# Side-chain replacements in a nanobody against Corynebacterium HypC/HupF

One leucine in a strand of the Corynebacterium hydrogenase assembly chaperone HypC/HupF meets all three binding loops (CDRs) of the starting nanobody. Structures here are computed, and each effect on binding is a prediction from how the modelled interface scores, not a measurement.

Target sequence: MCFGVPGKIIEVTAGPLPTGRVQYNAIASEPVKECSLMYLPEAEVGDYVLVQNKIAVTLMNEDEATECIEELRKNNLLDELPN

Starting nanobody: QVQLQESGGGLVMTGGSLRLSCAVSGRSSGRYFMAWFRQAPGKEREFVSGMSRNGSRTYSADSVKDRFTISRDKTKNTVYLQMNSLKPEDTAVYYCAAASRYTAGLGYLEEQYDYWGQGTQVTVSS

Co-folded model of the target and the binder:
């Protein structure tokens, strides 16, 4: 069960407090939001994440993210963005 | 879909060493969080050691952290558990587990892992 819209990491800024820019391609405007990667420092460009309170908490493969997005679309739940 | 096959189990004397292998087949990209669990007779299955997808971060139960090392060979799509200074209490069936989705801080929980091998027996004699 997916607890939010997965977003694709399109940019990573490395360092002691790593951050990522995340693009939400499943949403029509394809918004980009910044998040902390402090708990998922292994995340790379191309990975998908779930973000809560601007912190990436769940990392998933593209296949898993695709399944999650399709599940949300079928249930009409793609209208909310994470913080 | 991913399939996991453990190997390398067997009988070993106290103080000895053993290396378990987990062959990962299916999707060749290898984007899975991996862990080893074990189940001793009459006990619940417990977390042993786990690693992030790229191998840069590893986690081990306190009872084994100075003796067991998890590692990965990216070219062979294989995960290892090197077990040193083995004790009779390490006797158990050892299971390899994989997750395509990983929530930070929950890597020690069985529920994080979607795919499991059949297990390999490790017996440590006195």
């Amino acid at each position: 069960m997916c607890f939010g819209v997965p977003g694709k990491i399109i940019e990573v800024t490395a360092g002691p407090l790593p951050t990522g820019r995340v693009q939400y391609n499943a949403i029509a405007s394809e918004p980009v939001k910044e998040c902390s990667l402090m708990y998922l420092p292994e995340a790379e460009v191309g990975d998908y994440v779930l973000v809560q309170n601007k912190i990436a908490v769940t990392l998933m493969n593209e296949d898993e993210a695709t399944e999650c997005i399709e599940e949300l679309r079928k249930n009409n739940l793609l209208d909310e963005l994470p913080n | 879909q991913v399939q996991l096959q453990e190997s390398g189990g067997g009988l070993v004397m106290t103080g000895g060493s053993l290396r378990l292998s987990c062959a990962v087949s299916g999707r060749s990209s290898g984007r899975y969080f991996m862990a080893w669990f074990r189940q001793a007779p009459g006990k619940e299955r417990e977390f042993v050691s786990g690693m992030s997808r790229n191998g840069s971060r590893t986690y081990s139960a306190d009872s084994v952290k100075d003796r067991f090392t998890i590692s990965r060979d990216k070219t062979k799509n294989t995960v290892y558990l090197q077990m040193n200074s083995l004790k009779p209490e390490d006797t158990a069936v050892y299971y390899c587990a994989a997750a395509s989705r990983y929530t930070a801080g929950l890597g020690y929980l069985e529920e994080q892992y979607d795919y499991w091998g059949q297990g390999t027996q490790v017996t440590v004699s006195s």

Numbering is sequential along each chain and follows no antibody scheme. The leucine is target L59: binder F33 and R53 rest against it, and binder Y102 hydrogen-bonds to it backbone to backbone. Binder R27, R31, R53 and R101 form salt bridges with the surrounding acidic residues. Each trial alters the best nanobody so far, called the template, and is judged against it.

## R27->I + F33->L + S100->N

In CDR1, R27 pairs with target D63 and F33 lies against target L59, while S100 in CDR3 hydrogen-bonds to target E64. The variant is a far poorer predicted binder and has no reliable placement. Isoleucine cannot keep the salt bridge, though any of the replacements could be responsible.

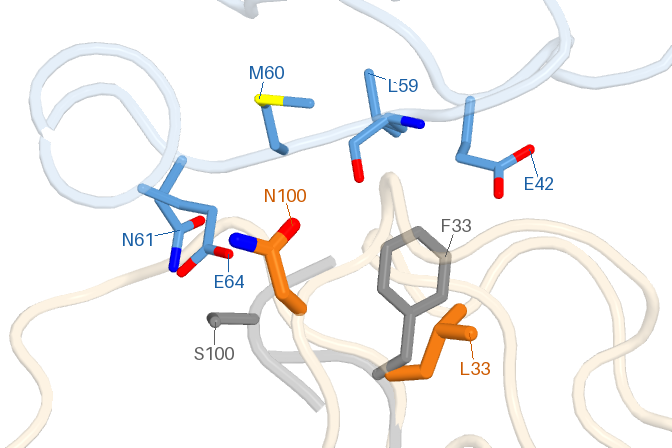
S100->N and F33->L overlaid on the template's pose, with old side chains gray, new ones orange and target E42, L59, M60, N61 and E64 blue. In every panel, a dashed line is a polar contact in that particular model; the text goes by what most predictions agree on, which may be fewer bonds.

## R53->G + N54->Y + R101->N

In CDR2, R53 contacts target D47 and L59, and N54 grazes target E42 and E44. R101 in CDR3 engages target M1, M60 and E64. The predicted effect is strongly negative. The pose becomes uncertain, plausibly because neither glycine nor asparagine can supply an arginine's salt bridge.

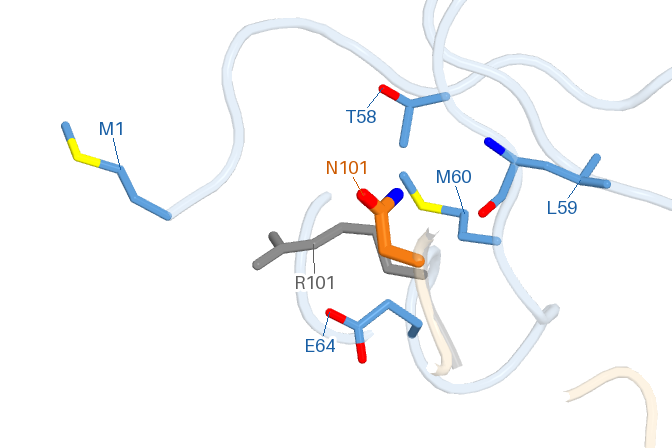
R101->N overlaid on the template's pose, near target M1, M60 and E64.

## R27->Y + S52->A + Y102->L

R27 pairs with target D63, S52 in CDR2 touches target E42, and Y102 in CDR3 rests on target L40 while bonding to L59. By the score, the variant is far inferior. No dependable pose emerges, so the losses of charge, hydroxyl and aromatic ring cannot be weighed separately.

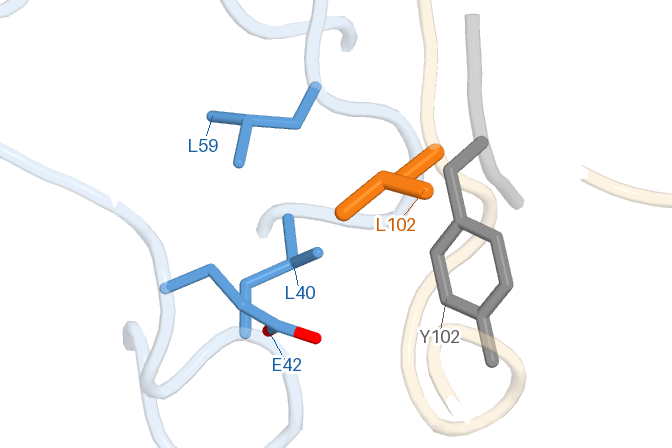
Y102->L beside target L40, E42 and L59.

## F33->W + T103->Y

F33 touches target L59, and T103 in CDR3 hydrogen-bonds to target T58. These replacements are predicted to diminish binding. W33 spreads over target L59, M60 and N61, while Y103 touches T58 without the hydrogen bond. Binder S29 and G30 gain bonds to target D63, but R27 loses its salt bridge and R53 shifts from target L59 to N61. The larger rings may displace useful contacts.

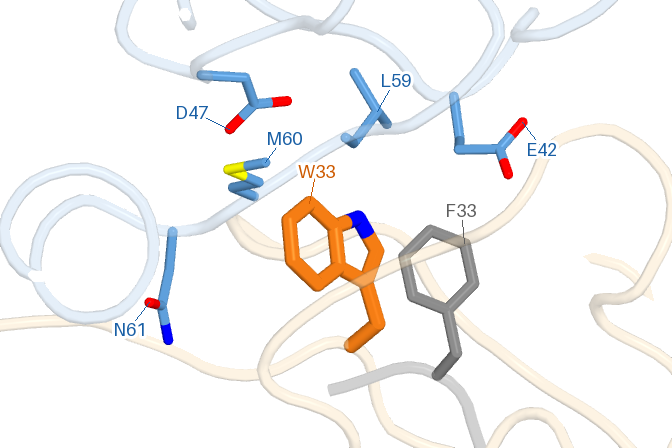
F33->W with target L59, M60 and N61.

## R53->Y + Y108->F + Q112->G

R53 contacts target D47 and L59, whereas Y108 and Q112 in CDR3 have no lasting target partner. Predicted binding falls sharply, and the nanobody cannot be placed with confidence. Losing the charge at 53 is one possible cause, and a loop loosened by glycine is another.

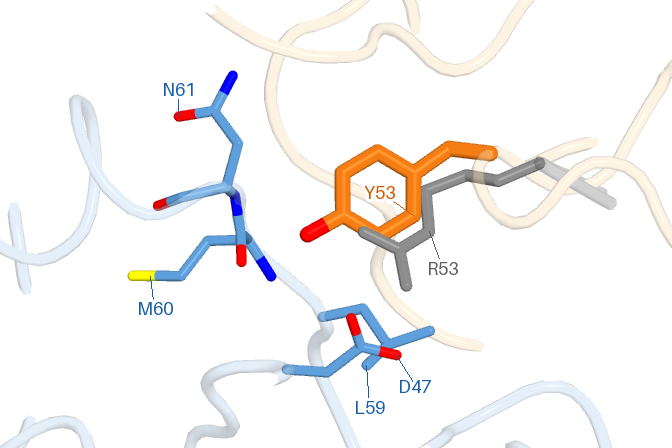
R53->Y near target D47 and L59.

## R53->Y + T103->Y

R53 supplies a salt bridge to target D47, and T103 a hydrogen bond to target T58. The result is a much poorer predicted binder with no settled pose. Both replacements have appeared in earlier unfavorable combinations, suggesting that rings suit these polar contacts badly, although neither is tested alone.

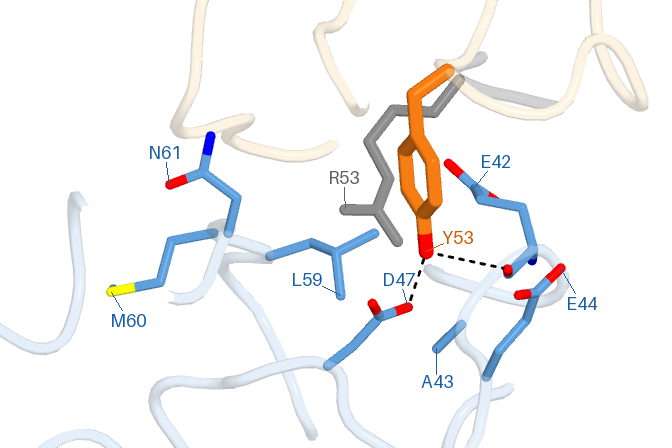
R53->Y among target E42, D47 and L59.

## F33->M + S100->T + R101->K

F33 meets target L59, while S100 and R101 converge on target E64. The combination is predicted to diminish binding greatly, leaving the pose unresolved. Lysine keeps the charge but lacks arginine's flat hydrogen-bonding group, and threonine adds a branch, so shape may matter even when chemical class is preserved.

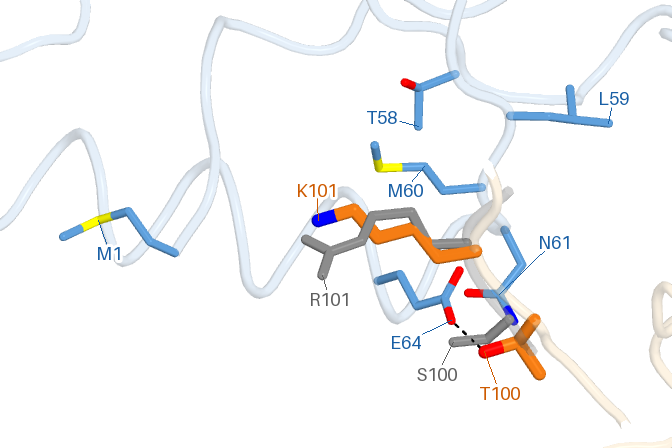
R101->K and S100->T near target M1, M60 and E64.

## F33->Y + T103->R

F33 and T103 contact neighboring target residues, L59 and T58. This variant is markedly inferior by the score and lacks a trustworthy pose. Although the site is acidic, a long arginine may fit badly where threonine sits close to the strand; tyrosine's added hydroxyl could also interfere.

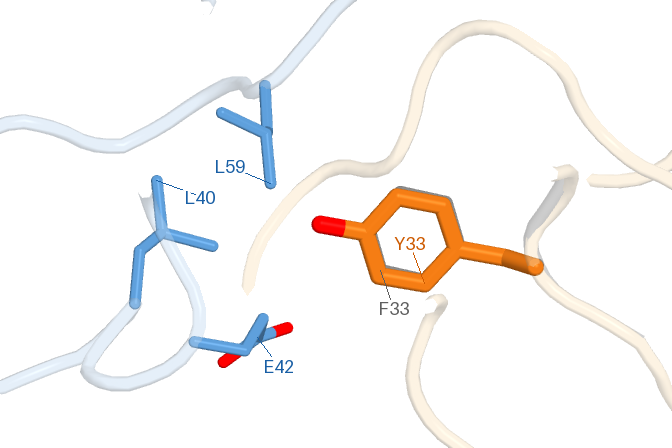
F33->Y overlaid on the template's pose, beside target L40, E42 and L59.

## Q112->M + D114->N

Neither Q112 nor D114, late in CDR3, touches the target consistently. The predicted effect is positive, and the variant becomes the template. M112 and N114 also lack steady partners, so contacts do not explain the gain. Removing a negative charge may ease approach to an acidic target.

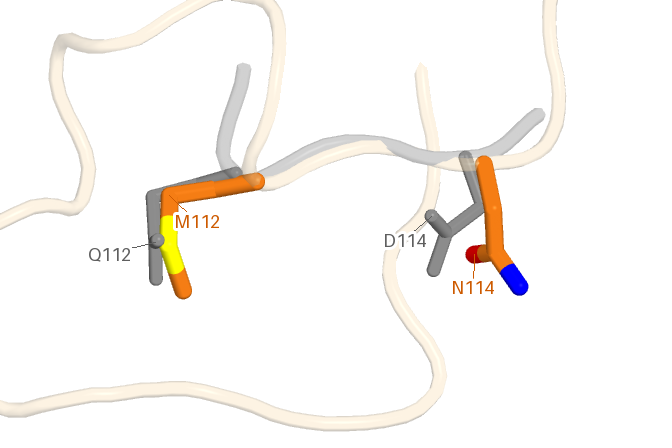
Q112->M and D114->N, with no target residue close enough to draw.

## R57->G + R101->Q + Y102->W

R57 in CDR2 leans on target P41. R101 now lies along target T58 and M60 and pairs with E64, while Y102 meets target L40 and L59. Predicted binding is much weaker, with no clear placement. Glutamine's lack of charge, tryptophan's bulk and glycine's missing side chain could each contribute.

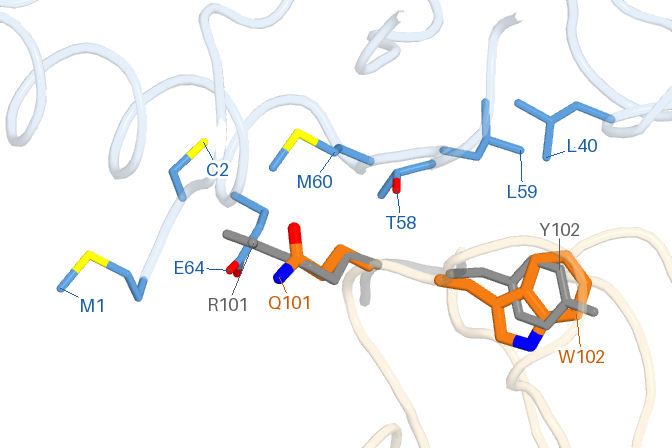
R101->Q and Y102->W with target L40, L59, M60 and E64.

## S28->N + R31->K + A104->V

In this template, S28 and R31 of CDR1 make no persistent target contact. A104 in CDR3 touches target Y39 and shares a backbone hydrogen bond with V57. The variant is a better predicted binder and is carried forward.

V104 keeps those contacts and adds packing against target L40 and V57, probably filling a hydrophobic patch more fully. N28 hydrogen-bonds to target D63 and may share the credit. K31 only brushes target D47 and N61, and binder S52 loses its packing against target E42.

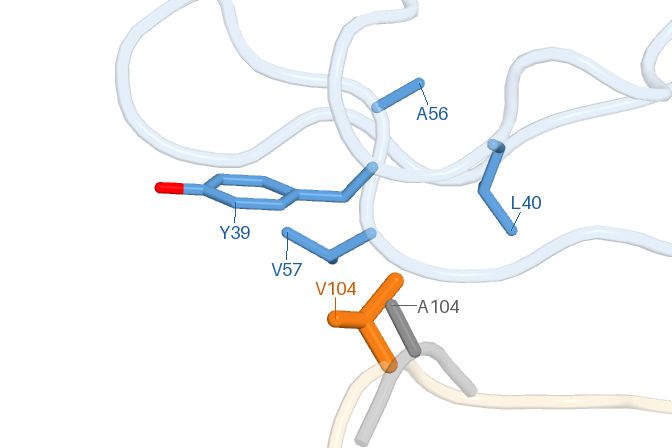
A104->V against target Y39, L40, A56 and V57.

## R27->Y + T103->S

R27 forms a salt bridge with target D63, and T103 bonds to target T58. The predicted effect is large and negative. S103 preserves its hydrogen bond, but Y27 has no stable contact and binder N28 also loses target D63. That release of CDR1 is the likelier cause, although threonine's methyl group may matter too.

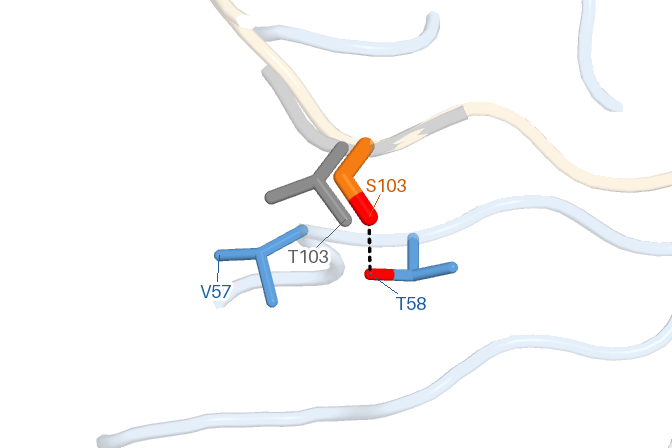
T103->S beside target V57 and T58.

## R57->V + Y102->I

R57 now pairs with target E42, and Y102 still contacts target L40 and L59. By the score, the variant falls far below the template, and its pose is undetermined. Valine cannot form the salt bridge, and branched isoleucine may substitute poorly for a flat ring.

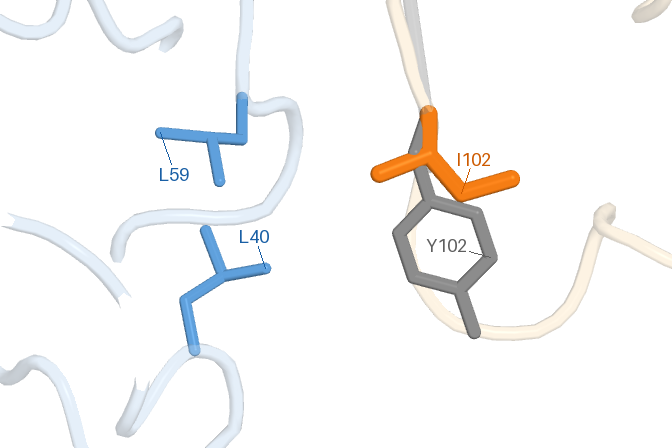
Y102->I near target L40 and L59.

## N28->S + K31->R + V104->P

N28 bonds to target D63, K31 skims target D47 and N61, and V104 nestles against target Y39, L40 and V57. The changes are predicted to diminish binding substantially. R31 gains a salt bridge to target D47, while S28 loses the hydrogen bond. P104 retains some packing but loses the backbone bond to target V57. Proline has no amide hydrogen to donate and is the main suspect, since the other replacements merely restore earlier residues.

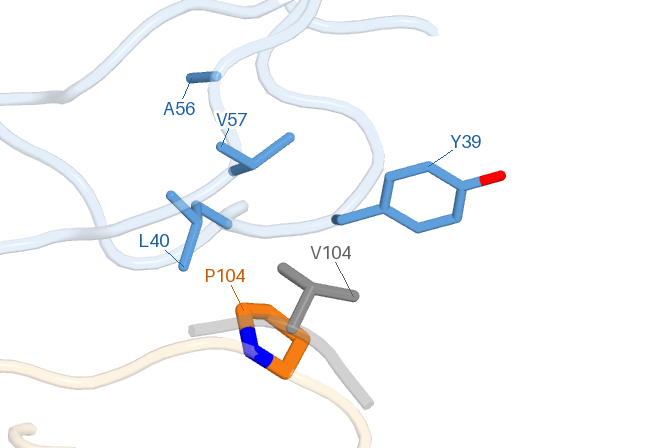
V104->P with target Y39, L40, A56 and V57.

## N54->D + G107->E

N54 makes only glancing contact with target E42, and G107 in CDR3 has no regular partner. This pair is predicted to boost binding greatly and enters the template. D54 and binder R53 now press against target E42, and binder R101 gains contact with target C2 and M60, while E107 remains unengaged. Charge complementarity cannot explain a gain from adding acids here; a subtle reseating of the loops might.

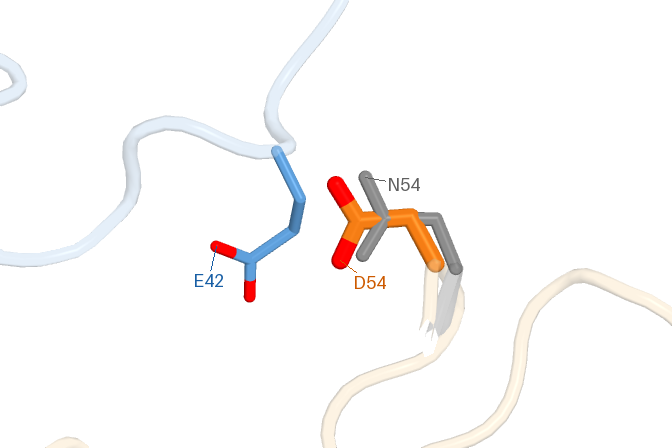
N54->D beside target E42.

## S100->I + Y102->N

S100 hydrogen-bonds to target E64, and Y102 covers target L40. A far poorer predicted binder results, without a credible pose. Isoleucine offers no hydroxyl to the carboxylate and asparagine little nonpolar surface to the leucine, so both may be mismatched.

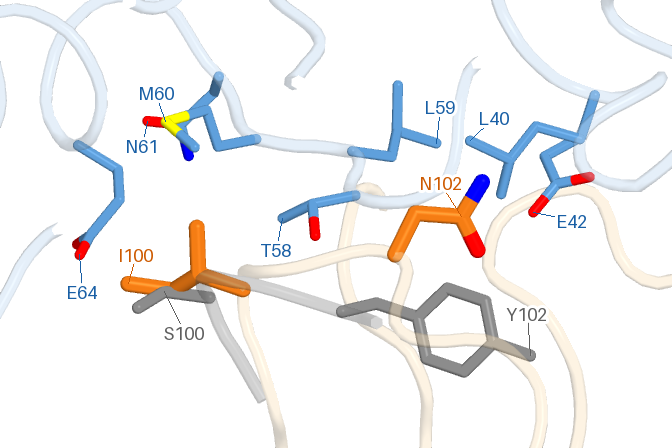
Y102->N and S100->I overlaid on the template's pose, near target L40, L59 and E64.

## Y32->N + L106->E + E111->S

Y32 in CDR1 scarcely reaches target N61, and L106 and E111 in CDR3 have no sustained target contact. The variant is superior by the score and replaces the template. None of the new side chains engages the target steadily. Binder N28 and S100 gain packing against target N61 and E64 respectively, while R101 releases target M1 and C2, so the benefit is presumably indirect.

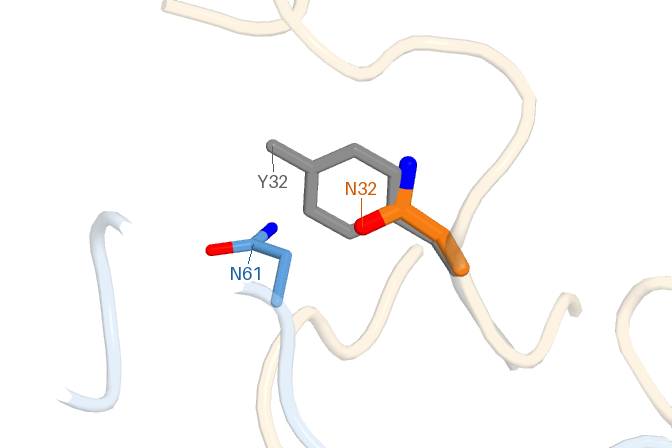
Y32->N near target N61.

## R101->W + Y102->R

R101 rests on target M60 and pairs with E64, and Y102 meets target L40 and L59. The predicted effect is heavily negative. Yet W101 touches target C2, T58 and M60 and hydrogen-bonds to E64, while R102 keeps tyrosine's contacts and adds a salt bridge to target E42. These gains apparently cannot offset losses that include the salt bridge to target E64 and binder R53's packing against target L59.

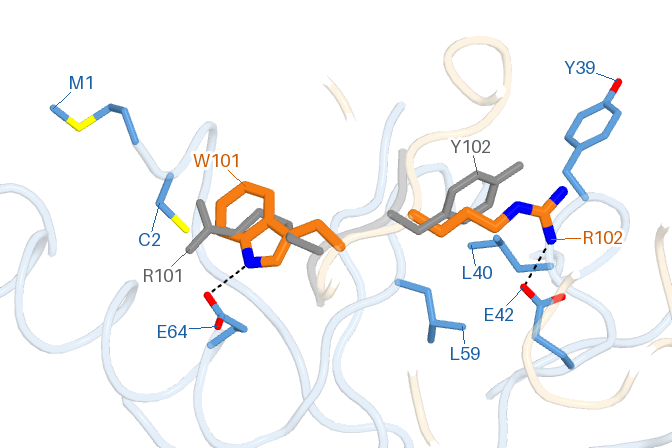
R101->W and Y102->R among target C2, L40, E42, L59 and E64.

## S52->M + R57->I + S100->D

S52 lightly touches target E42, R57 contacts target P41 and pairs with E42, and S100 bonds to target E64. The variant is greatly inferior by the score. M52 spreads across target L40, P41 and E42, but I57 forfeits the salt bridge and D100 puts a negative charge beside target E64. The electrostatic costs probably outweigh the new packing.

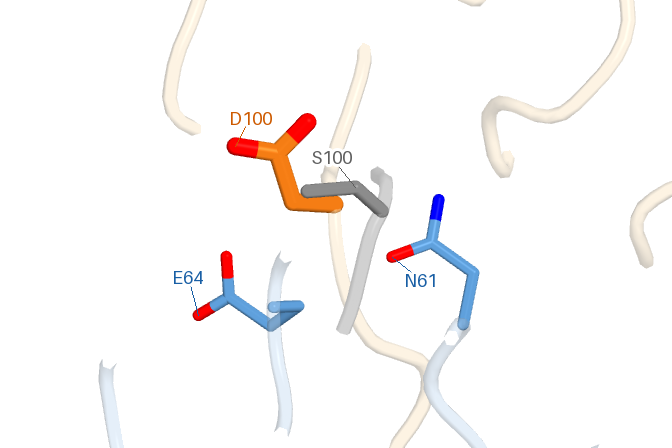
S100->D next to target N61 and E64.

## What the target asks of a binder

The best design is a far better predicted binder than the starting nanobody and has a confidently modelled interface. It carries S28->N + R31->K + Y32->N + N54->D + A104->V + L106->E + G107->E + E111->S + Q112->M + D114->N.

Final nanobody: QVQLQESGGGLVMTGGSLRLSCAVSGRNSGKNFMAWFRQAPGKEREFVSGMSRDGSRTYSADSVKDRFTISRDKTKNTVYLQMNSLKPEDTAVYYCAAASRYTVGEEYLESMYNYWGQGTQVTVSS

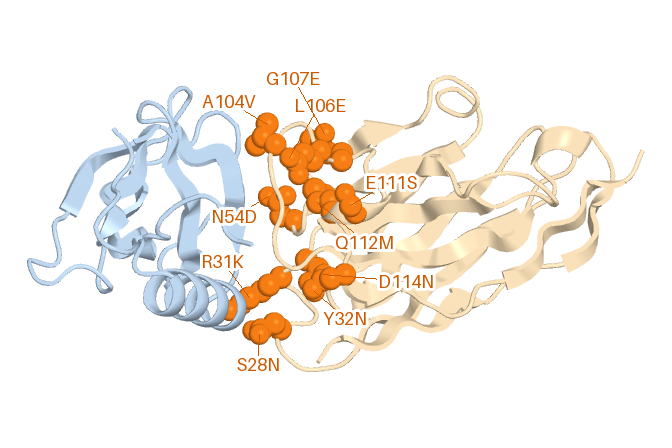
The final complex, with the target pale blue, the binder pale orange and side chains that differ from the start as orange spheres.

The predictions favor a CDR3 that pairs its backbone with target V57 and L59. Along this stretch they favor tyrosine at binder 102 against target L40, threonine at 103 bonded to target T58, and a compact hydrophobic residue such as valine at 104.

Around that core, they favor arginines at binder 27, 53, 57 and 101, facing target D63, D47, E42 and E64 respectively, supported by small neutral hydrogen-bond donors at binder 28 and 100. Positive charge is not favored everywhere, since binder D54, E106 and E107 all arrive with predicted gains.

Because every trial combines replacements, these preferences are inferences. The predictions argue against trading those salt bridges for extra packing, placing larger side chains at binder 33 and 103, putting an acid at binder 100, or interrupting the backbone pairing with proline at binder 104.